Biochemist: How does a binder grip a surface that mixes exposed hydrophobic side chains with acids and lysines? It has to cover the greasy parts without stranding a charge.

Structural biologist: That is the problem posed by this site on nucleoid-associated protein A9Q86_08975 from Flavobacteriales, and our binder is a nanobody. All the structures and outcomes we discuss are computed, and none is measured.

Biochemist: The target sequence is: MFGDMMGMMGKLKETQKKVEATKERLHNVLIDMNSHDEKVKVTITANRTLKSITIDDELLQDKDMLEDYLILTINKAIARATTVHETEVSAVAKEGMPNIPGMDMFK

The starting nanobody is: QVQLVESGGGLVQAGGSLRLSCAASGRTFSYLSMAWFRQAPGKEREFVAAVSSRGSTNYADSVKGRFTISRDNAKNTVFLQMNSLKPEDTAVYYCAASLFSDDGVDVDDYDYWGQGTQVTVSS

Structure prediction before any mutation:
Amino acid sequence: MFGDMMGMMGKLKETQKKVEATKERLHNVLIDMNSHDEKVKVTITANRTLKSITIDDELLQDKDMLEDYLILTINKAIARATTVHETEVSAVAKEGMPNIPGMDMFK
Amino acid sequence: QVQLVESGGGLVQAGGSLRLSCAASGRTFSYLSMAWFRQAPGKEREFVAAVSSRGSTNYADSVKGRFTISRDNAKNTVFLQMNSLKPEDTAVYYCAASLFSDDGVDVDDYDYWGQGTQVTVSS
Repeated sequence: MFGDMMGMMGKLKETQKKVEATKERLHNVLIDMNSHDEKVKVTITANRTLKSITIDDELLQDKDMLEDYLILTINKAIARATTVHETEVSAVAKEGMPNIPGMDMFK
Repeated sequence: QVQLVESGGGLVQAGGSLRLSCAASGRTFSYLSMAWFRQAPGKEREFVAAVSSRGSTNYADSVKGRFTISRDNAKNTVFLQMNSLKPEDTAVYYCAASLFSDDGVDVDDYDYWGQGTQVTVSS
């Protein structure tokens, strides 16, 4: 009983280290989101930091159109990055500590 | 950002015709791929027709020759002309849009959806 508790605490600590390492690695995981006509291209990290935006010169002729393209493309990039982040962190947490209540605290 | 509102649904006898409209908000309409999907009770949402940003069209086999999709970029509107209607065409019809796929036939290819309009075809 006491040894089982100490073993569980050790696994919890090791899993927490893996989760934190995963979150740090996700800064370098890049996600590209492009409009279908490639007039706007966005690169974002899985931690939701924008890295680059590329804009076709044609859009520079219509400010309102450009703003709409940017909003649509950036918001989709953010949604994809959020999904990747949650999937990667959750998978690492579950791999090390299945059936442990409060697993979402590793978010 | 992109809001879609369908209209033109209703009750029609088999063999009849109906024209659906979908009004879109926003300034990107001419660059969006637009589509119609439908969902009958107890069934999955299924592809009906699409019109790309460049005007090319695609149809589900079950509606080819009977339905015509079109778009009017000046009015930010997409249409579905439905002829030779059958009872199996009875469904809620949904307008959908995407900036990220121009030839999609799957639900997951579309990011923006209307609330739907009911079409009922009686025998």

Numbering runs sequentially along each chain, with no antibody scheme. The first swap is Leu99Tyr, in CDR3. What does the leucine touch?

Structural biologist: It rests against the target's Ser35, Tyr69 and Leu72, and makes a backbone-to-backbone hydrogen bond with His36. Predicted affinity falls sharply, and the variant has no reliable placement. The ring is probably too bulky here.

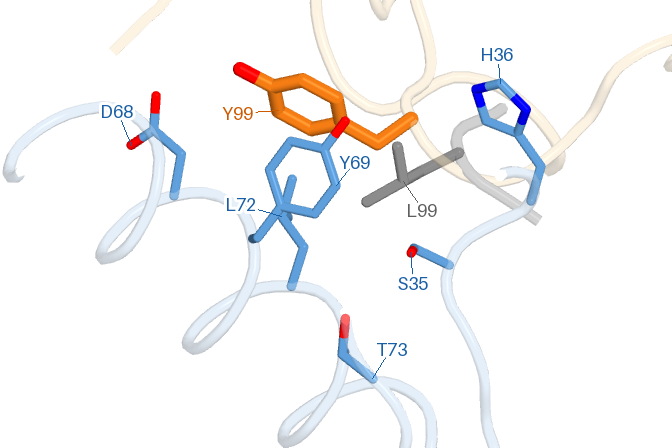
Leu99Tyr near the target's Ser35, His36, Tyr69 and Leu72, with the old side chain gray, the new one orange and target residues blue. Throughout, dashed lines are the polar contacts of just the one model drawn; the text follows the consensus of the predictions, so the two can differ.

Biochemist: What about Tyr31Phe, in CDR1?

Structural biologist: The tyrosine contacts the target's Met65 and Tyr69, with a backbone hydrogen bond to His36. Predicted affinity holds steady. Phenylalanine keeps all of this, so the hydroxyl seems dispensable.

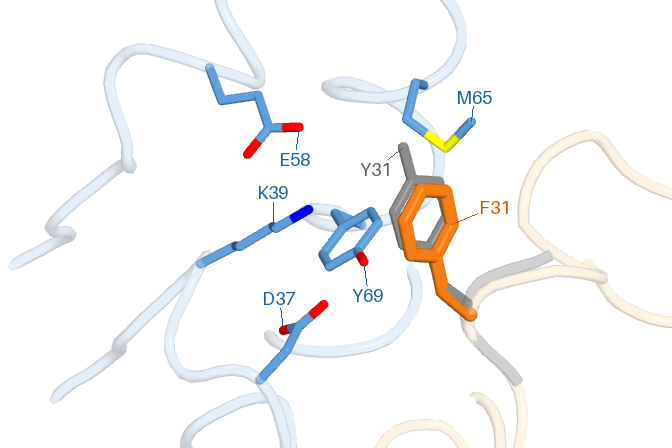
Tyr31Phe beside the target's Met65 and Tyr69.

Biochemist: And Phe100Tyr, in CDR3?

Structural biologist: Phe100 lies between the target's Met33, Asn34 and Ser35 and its helical Leu72, Thr73 and Lys76. There is a large fall in predicted affinity, and no trustworthy pose emerges. The added hydroxyl may lack room or a partner.

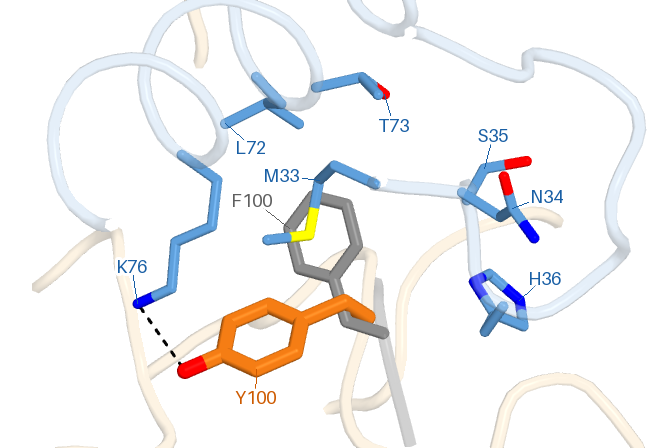
Phe100Tyr among the target's Met33, Ser35, Leu72 and Lys76.

Biochemist: What does Tyr112Pro do?

Structural biologist: This CDR3 tyrosine leans on the target's Leu72. Predicted affinity barely moves. Proline only grazes Leu72, and the binder's Asp111 loses its salt bridge to the target's Lys76. New links may compensate, including one from the binder's Arg27 to the target's Asp62.

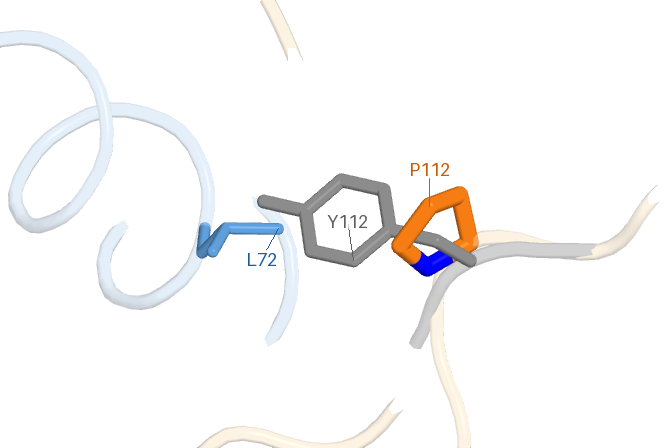
Tyr112Pro by the target's Leu72, with the old binder laid onto the new pose.

Biochemist: How about Tyr31His?

Structural biologist: Again the tyrosine starts against the target's Met65, Tyr69 and His36. Predicted affinity rises, making this the running best. Histidine preserves those contacts and adds a hydrogen bond to Tyr69. Its ring nitrogens, which tyrosine and phenylalanine lack, likely explain the gain.

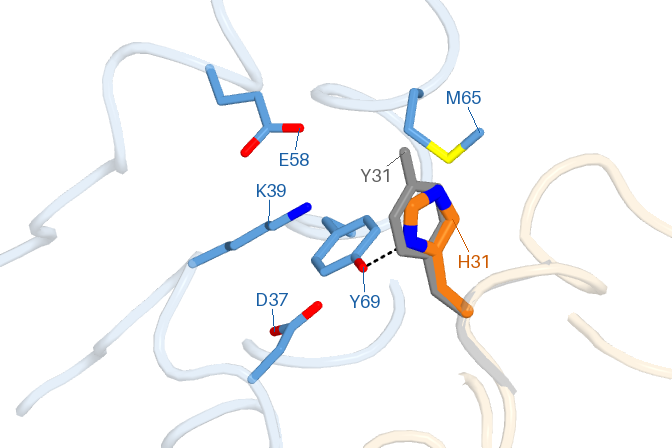
Tyr31His beside the target's Met65 and Tyr69.

Biochemist: Next is Gly26Arg, in CDR1.

Structural biologist: The glycine has no lasting contact with the target. Predicted affinity rises, and Arg26 joins His31 in the running best. It forms a salt bridge with the target's Asp68, while the binder's Arg27 gives up Asp68 to pair with Asp62, and Thr28 gains a hydrogen bond to Asp68. A second positive charge plausibly serves this acidic patch better.

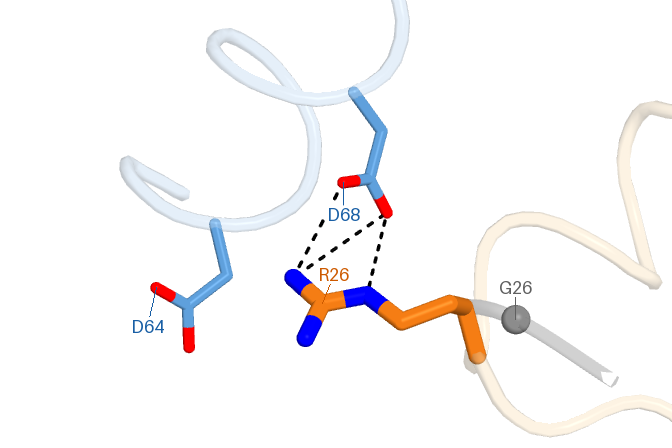
Gly26Arg near the target's Asp64 and Asp68.

Biochemist: And Tyr112Leu?

Structural biologist: The tyrosine still sits against the target's Leu72. With leucine, predicted affinity rises, so we keep it. Leucine touches the same residue, and the binder's Val2 and Arg26 settle against the target's Asp68. A smaller side chain may allow that shift, though the contacts leave the cause uncertain.

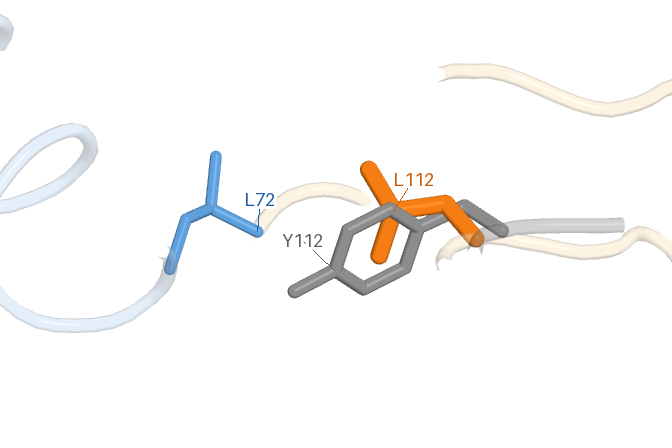
Tyr112Leu against the target's Leu72.

Biochemist: What happens with Phe100Thr?

Structural biologist: The phenyl ring spans the target's strand and helix, from Met33 to Lys76. Predicted affinity is about unchanged. Threonine retains only Met33 and Lys76, and the binder's Asp108 gains a backbone hydrogen bond to Lys76. The contacts don't explain why losing so much packing costs so little. Phe100 stays.

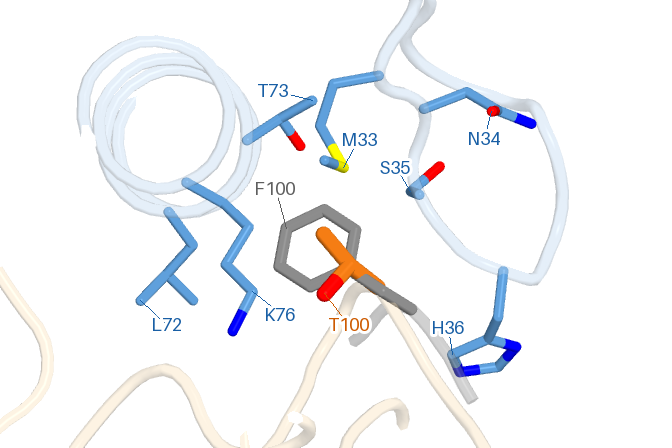
Phe100Thr among the target's Met33, Leu72 and Lys76.

Biochemist: And Leu112Asn?

Structural biologist: The leucine contacts the target's Leu72. This variant leaves predicted affinity level. Asparagine hardly reaches Leu72, and the packing of the binder's Val2 and Arg26 against Asp68 disappears, so those contacts alone cannot readily account for leucine's earlier gain. Leu112 remains.

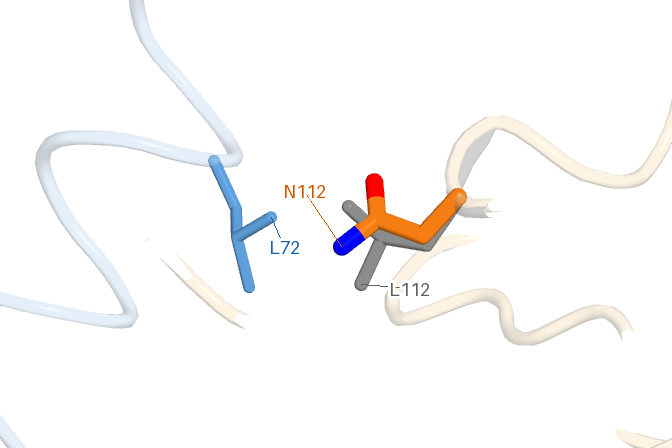
Leu112Asn near the target's Leu72.

Biochemist: What about Thr28Asp together with Leu99Ile?

Structural biologist: In CDR1, Thr28 hydrogen-bonds to the target's Asp68 and touches Tyr69, while Leu99 meets Ser35, His36, Tyr69 and Leu72. Predicted affinity falls steeply. Isoleucine keeps leucine's contacts, but Asp28 touches only Met65, and the binder's Arg27 and His31 lose their polar links to Asp62 and Tyr69. I suspect repulsion between Asp28 and the target's acids, but neither swap appears alone.

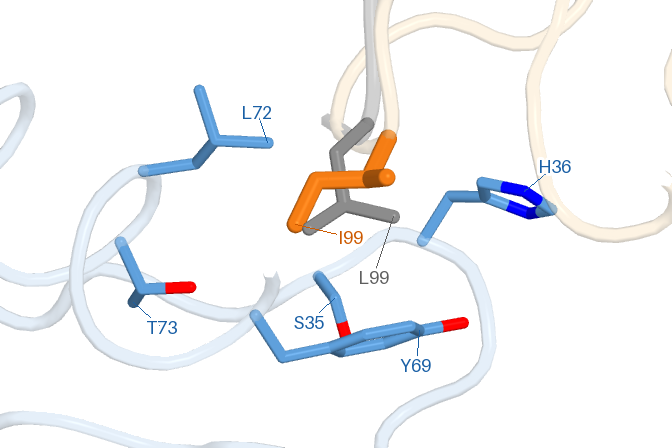
Leu99Ile among the target's Ser35, His36, Tyr69 and Leu72.

Biochemist: And Phe100Trp with Asp102Met?

Structural biologist: Phe100 occupies its place between the target's strand and helix, and Asp102, also in CDR3, rests on the target's His36. Predicted affinity falls. Tryptophan reaches the same residues as phenylalanine, while methionine only brushes His36. Either crowding by the larger ring or loss of the aspartate could be responsible.

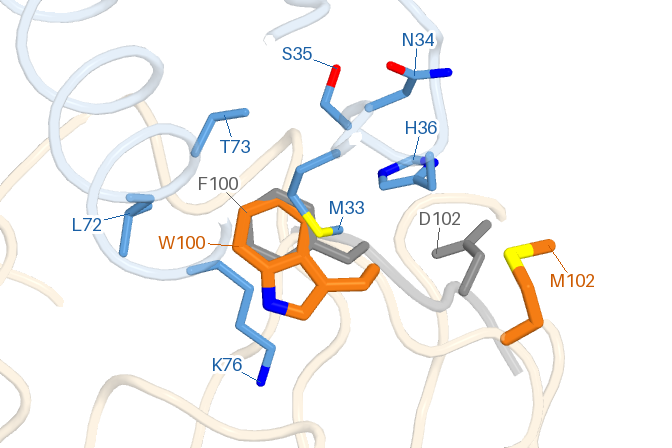
Phe100Trp and Asp102Met with the target's Met33, His36, Leu72 and Lys76.

Biochemist: How does Arg26Met fare?

Structural biologist: The arginine lies along the target's Asp68 and forms a salt bridge with it. Predicted affinity falls a long way. Methionine scarcely contacts Asp68, and the binder's Thr28 loses its hydrogen bond there. A long side chain without the charge appears insufficient.

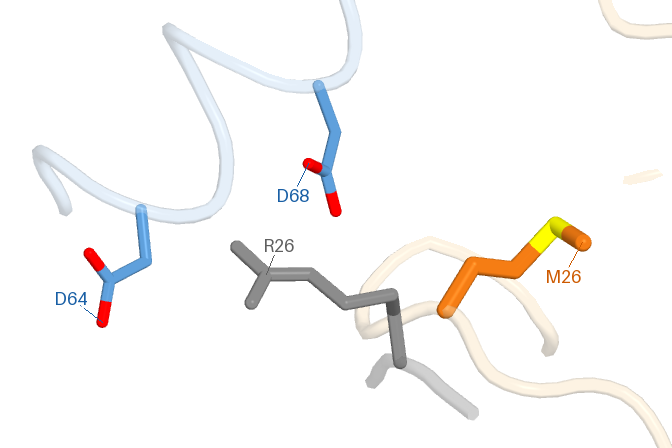
Arg26Met near the target's Asp64 and Asp68.

Biochemist: What of Phe100Arg?

Structural biologist: The ring's neighbors include the target's Met33, Leu72 and Lys76. The fall in predicted affinity is large. Arginine keeps only Met33 and Lys76, as threonine does, but also puts a positive charge beside that lysine. Repulsion is the likely difference.

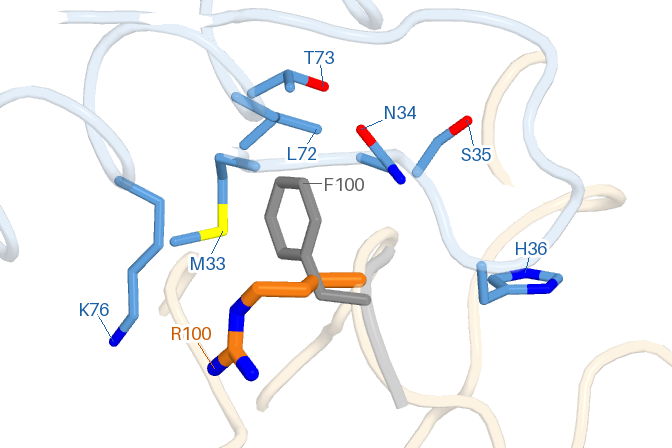
Phe100Arg among the target's Met33, Leu72 and Lys76.

Biochemist: And Arg26Tyr?

Structural biologist: We start again from the salt bridge to the target's Asp68. Predicted affinity falls heavily. Tyrosine lies against Asp68 but cannot pair with its charge, and the binder's Thr28 again loses its hydrogen bond. A new bridge from the binder's Arg27 to the target's Asp64 apparently does not compensate.

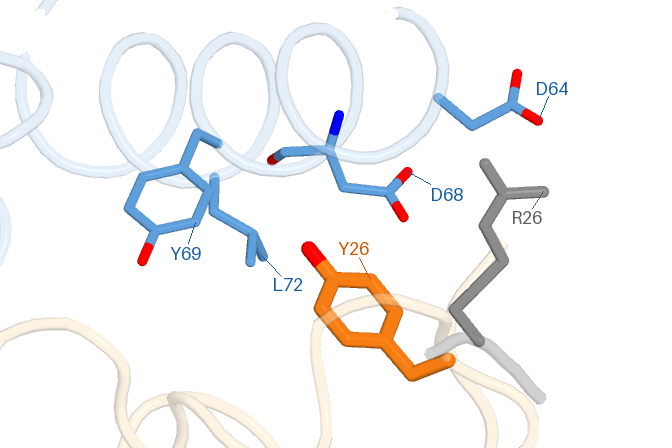
Arg26Tyr near the target's Asp64, Asp68 and Leu72.

Biochemist: What does Asp108Asn do, in CDR3?

Structural biologist: The aspartate only skims the target's Lys76. Predicted affinity stays much the same. Asparagine makes no persistent contact, suggesting that this charge contributes little. The running best is unchanged.

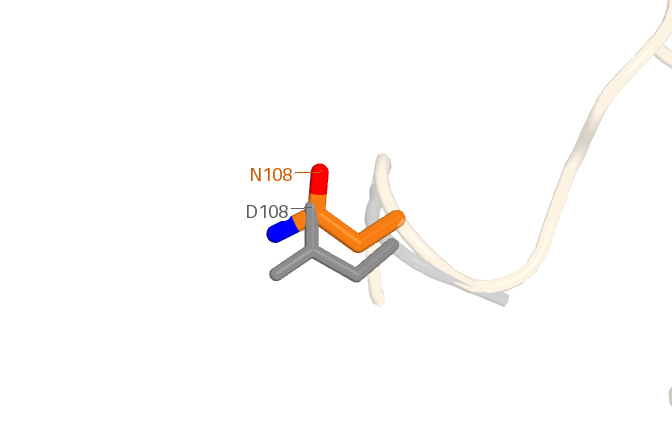
Asp108Asn, with no target residue close enough to draw.

Biochemist: How about Thr28Ile with Asp103Gly?

Structural biologist: Thr28 touches the target's Asp68 and Tyr69, hydrogen-bonding to the former, while Asp103 in CDR3 has no regular partner. Predicted affinity rises, and both swaps enter the running best. Isoleucine gives up the hydrogen bond but adds contact with Met65, and Gly103 stays clear of the target. Better hydrophobic packing could be the reason, but so could a freer loop or one less negative charge.

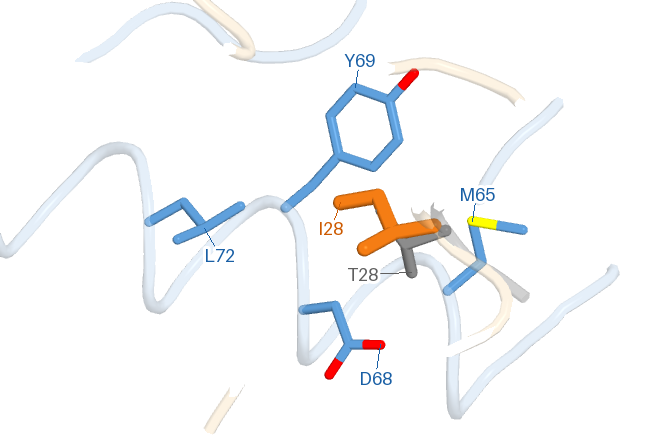
Thr28Ile against the target's Met65, Asp68 and Tyr69.

Biochemist: And Arg26Gly, which restores the starting residue?

Structural biologist: The arginine still pairs with the target's Asp68. Without it, predicted affinity falls. Glycine makes only glancing contact, and the binder's Ile28 loses Met65. As with methionine and tyrosine, the missing charge is the likely cause.

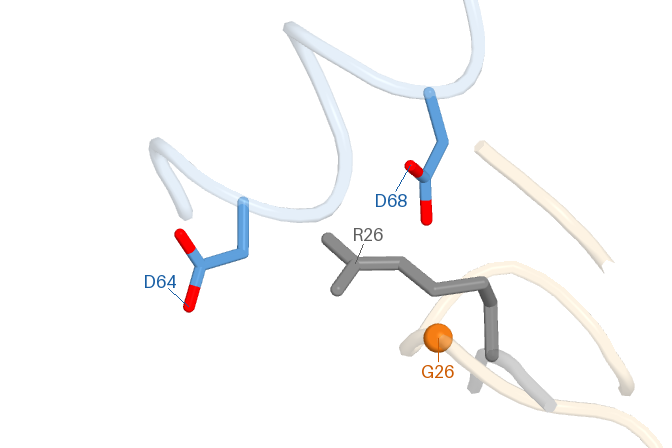
Arg26Gly near the target's Asp64 and Asp68.

Biochemist: What about Arg27Ser, in CDR1?

Structural biologist: Arg27 forms a salt bridge with the target's Asp62 and lies against Met65. Predicted affinity shows no real change. Serine loses the bridge and nearly all contact with Met65, so this ion pair seems less valuable than the one to Asp68, perhaps because it is more exposed to water. Arg27 stays.

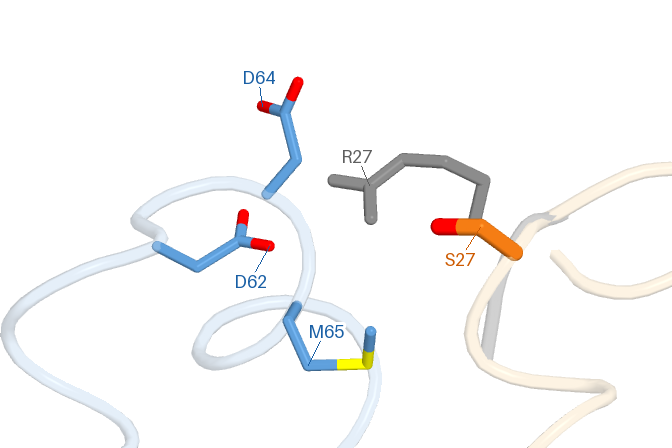
Arg27Ser near the target's Asp62, Asp64 and Met65.

Biochemist: Which design is best overall?

Structural biologist: The one carrying Gly26Arg, Thr28Ile, Tyr31His, Asp103Gly and Tyr112Leu. Its predicted affinity is far above the starting design's, and its interface is modelled with confidence. Its sequence is: QVQLVESGGGLVQAGGSLRLSCAASRRIFSHLSMAWFRQAPGKEREFVAAVSSRGSTNYADSVKGRFTISRDNAKNTVFLQMNSLKPEDTAVYYCAASLFSDGGVDVDDYDLWGQGTQVTVSS

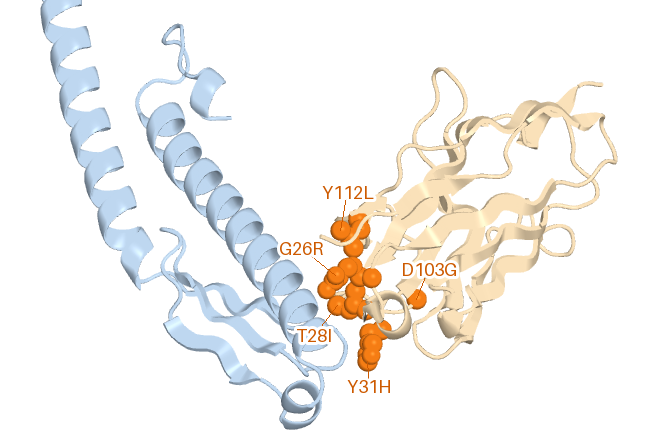
The final complex, with the target pale blue, the binder pale orange and side chains that differ from the start as orange spheres.

Biochemist: So what does this target want from a binder?

Structural biologist: In CDR1, the predictions favor arginine at 26 to pair with the target's Asp68, and histidine at 31 to hydrogen-bond with Tyr69. Isoleucine at 28 covers Met65 and Tyr69, though its benefit is seen only alongside Gly103.

In CDR3, they favor keeping Leu99 against the target's Tyr69 and Leu72, with its backbone bonded to His36, and Phe100 between strand and helix, although threonine is tolerated there. At 112, leucine beats tyrosine, with asparagine doing about as well as leucine. The binder's Asp102 and Asp111 meet the target's His36 and Lys76, but their individual worth is unresolved, while the charges at 27 and 108 look optional.

The predictions disfavor an uncharged residue at 26, tyrosine at 99 or 100, and a positive charge at 100 beside the target's Lys76. Aspartate at 28 and tryptophan at 100 are also suspect, though each appears only with a second swap.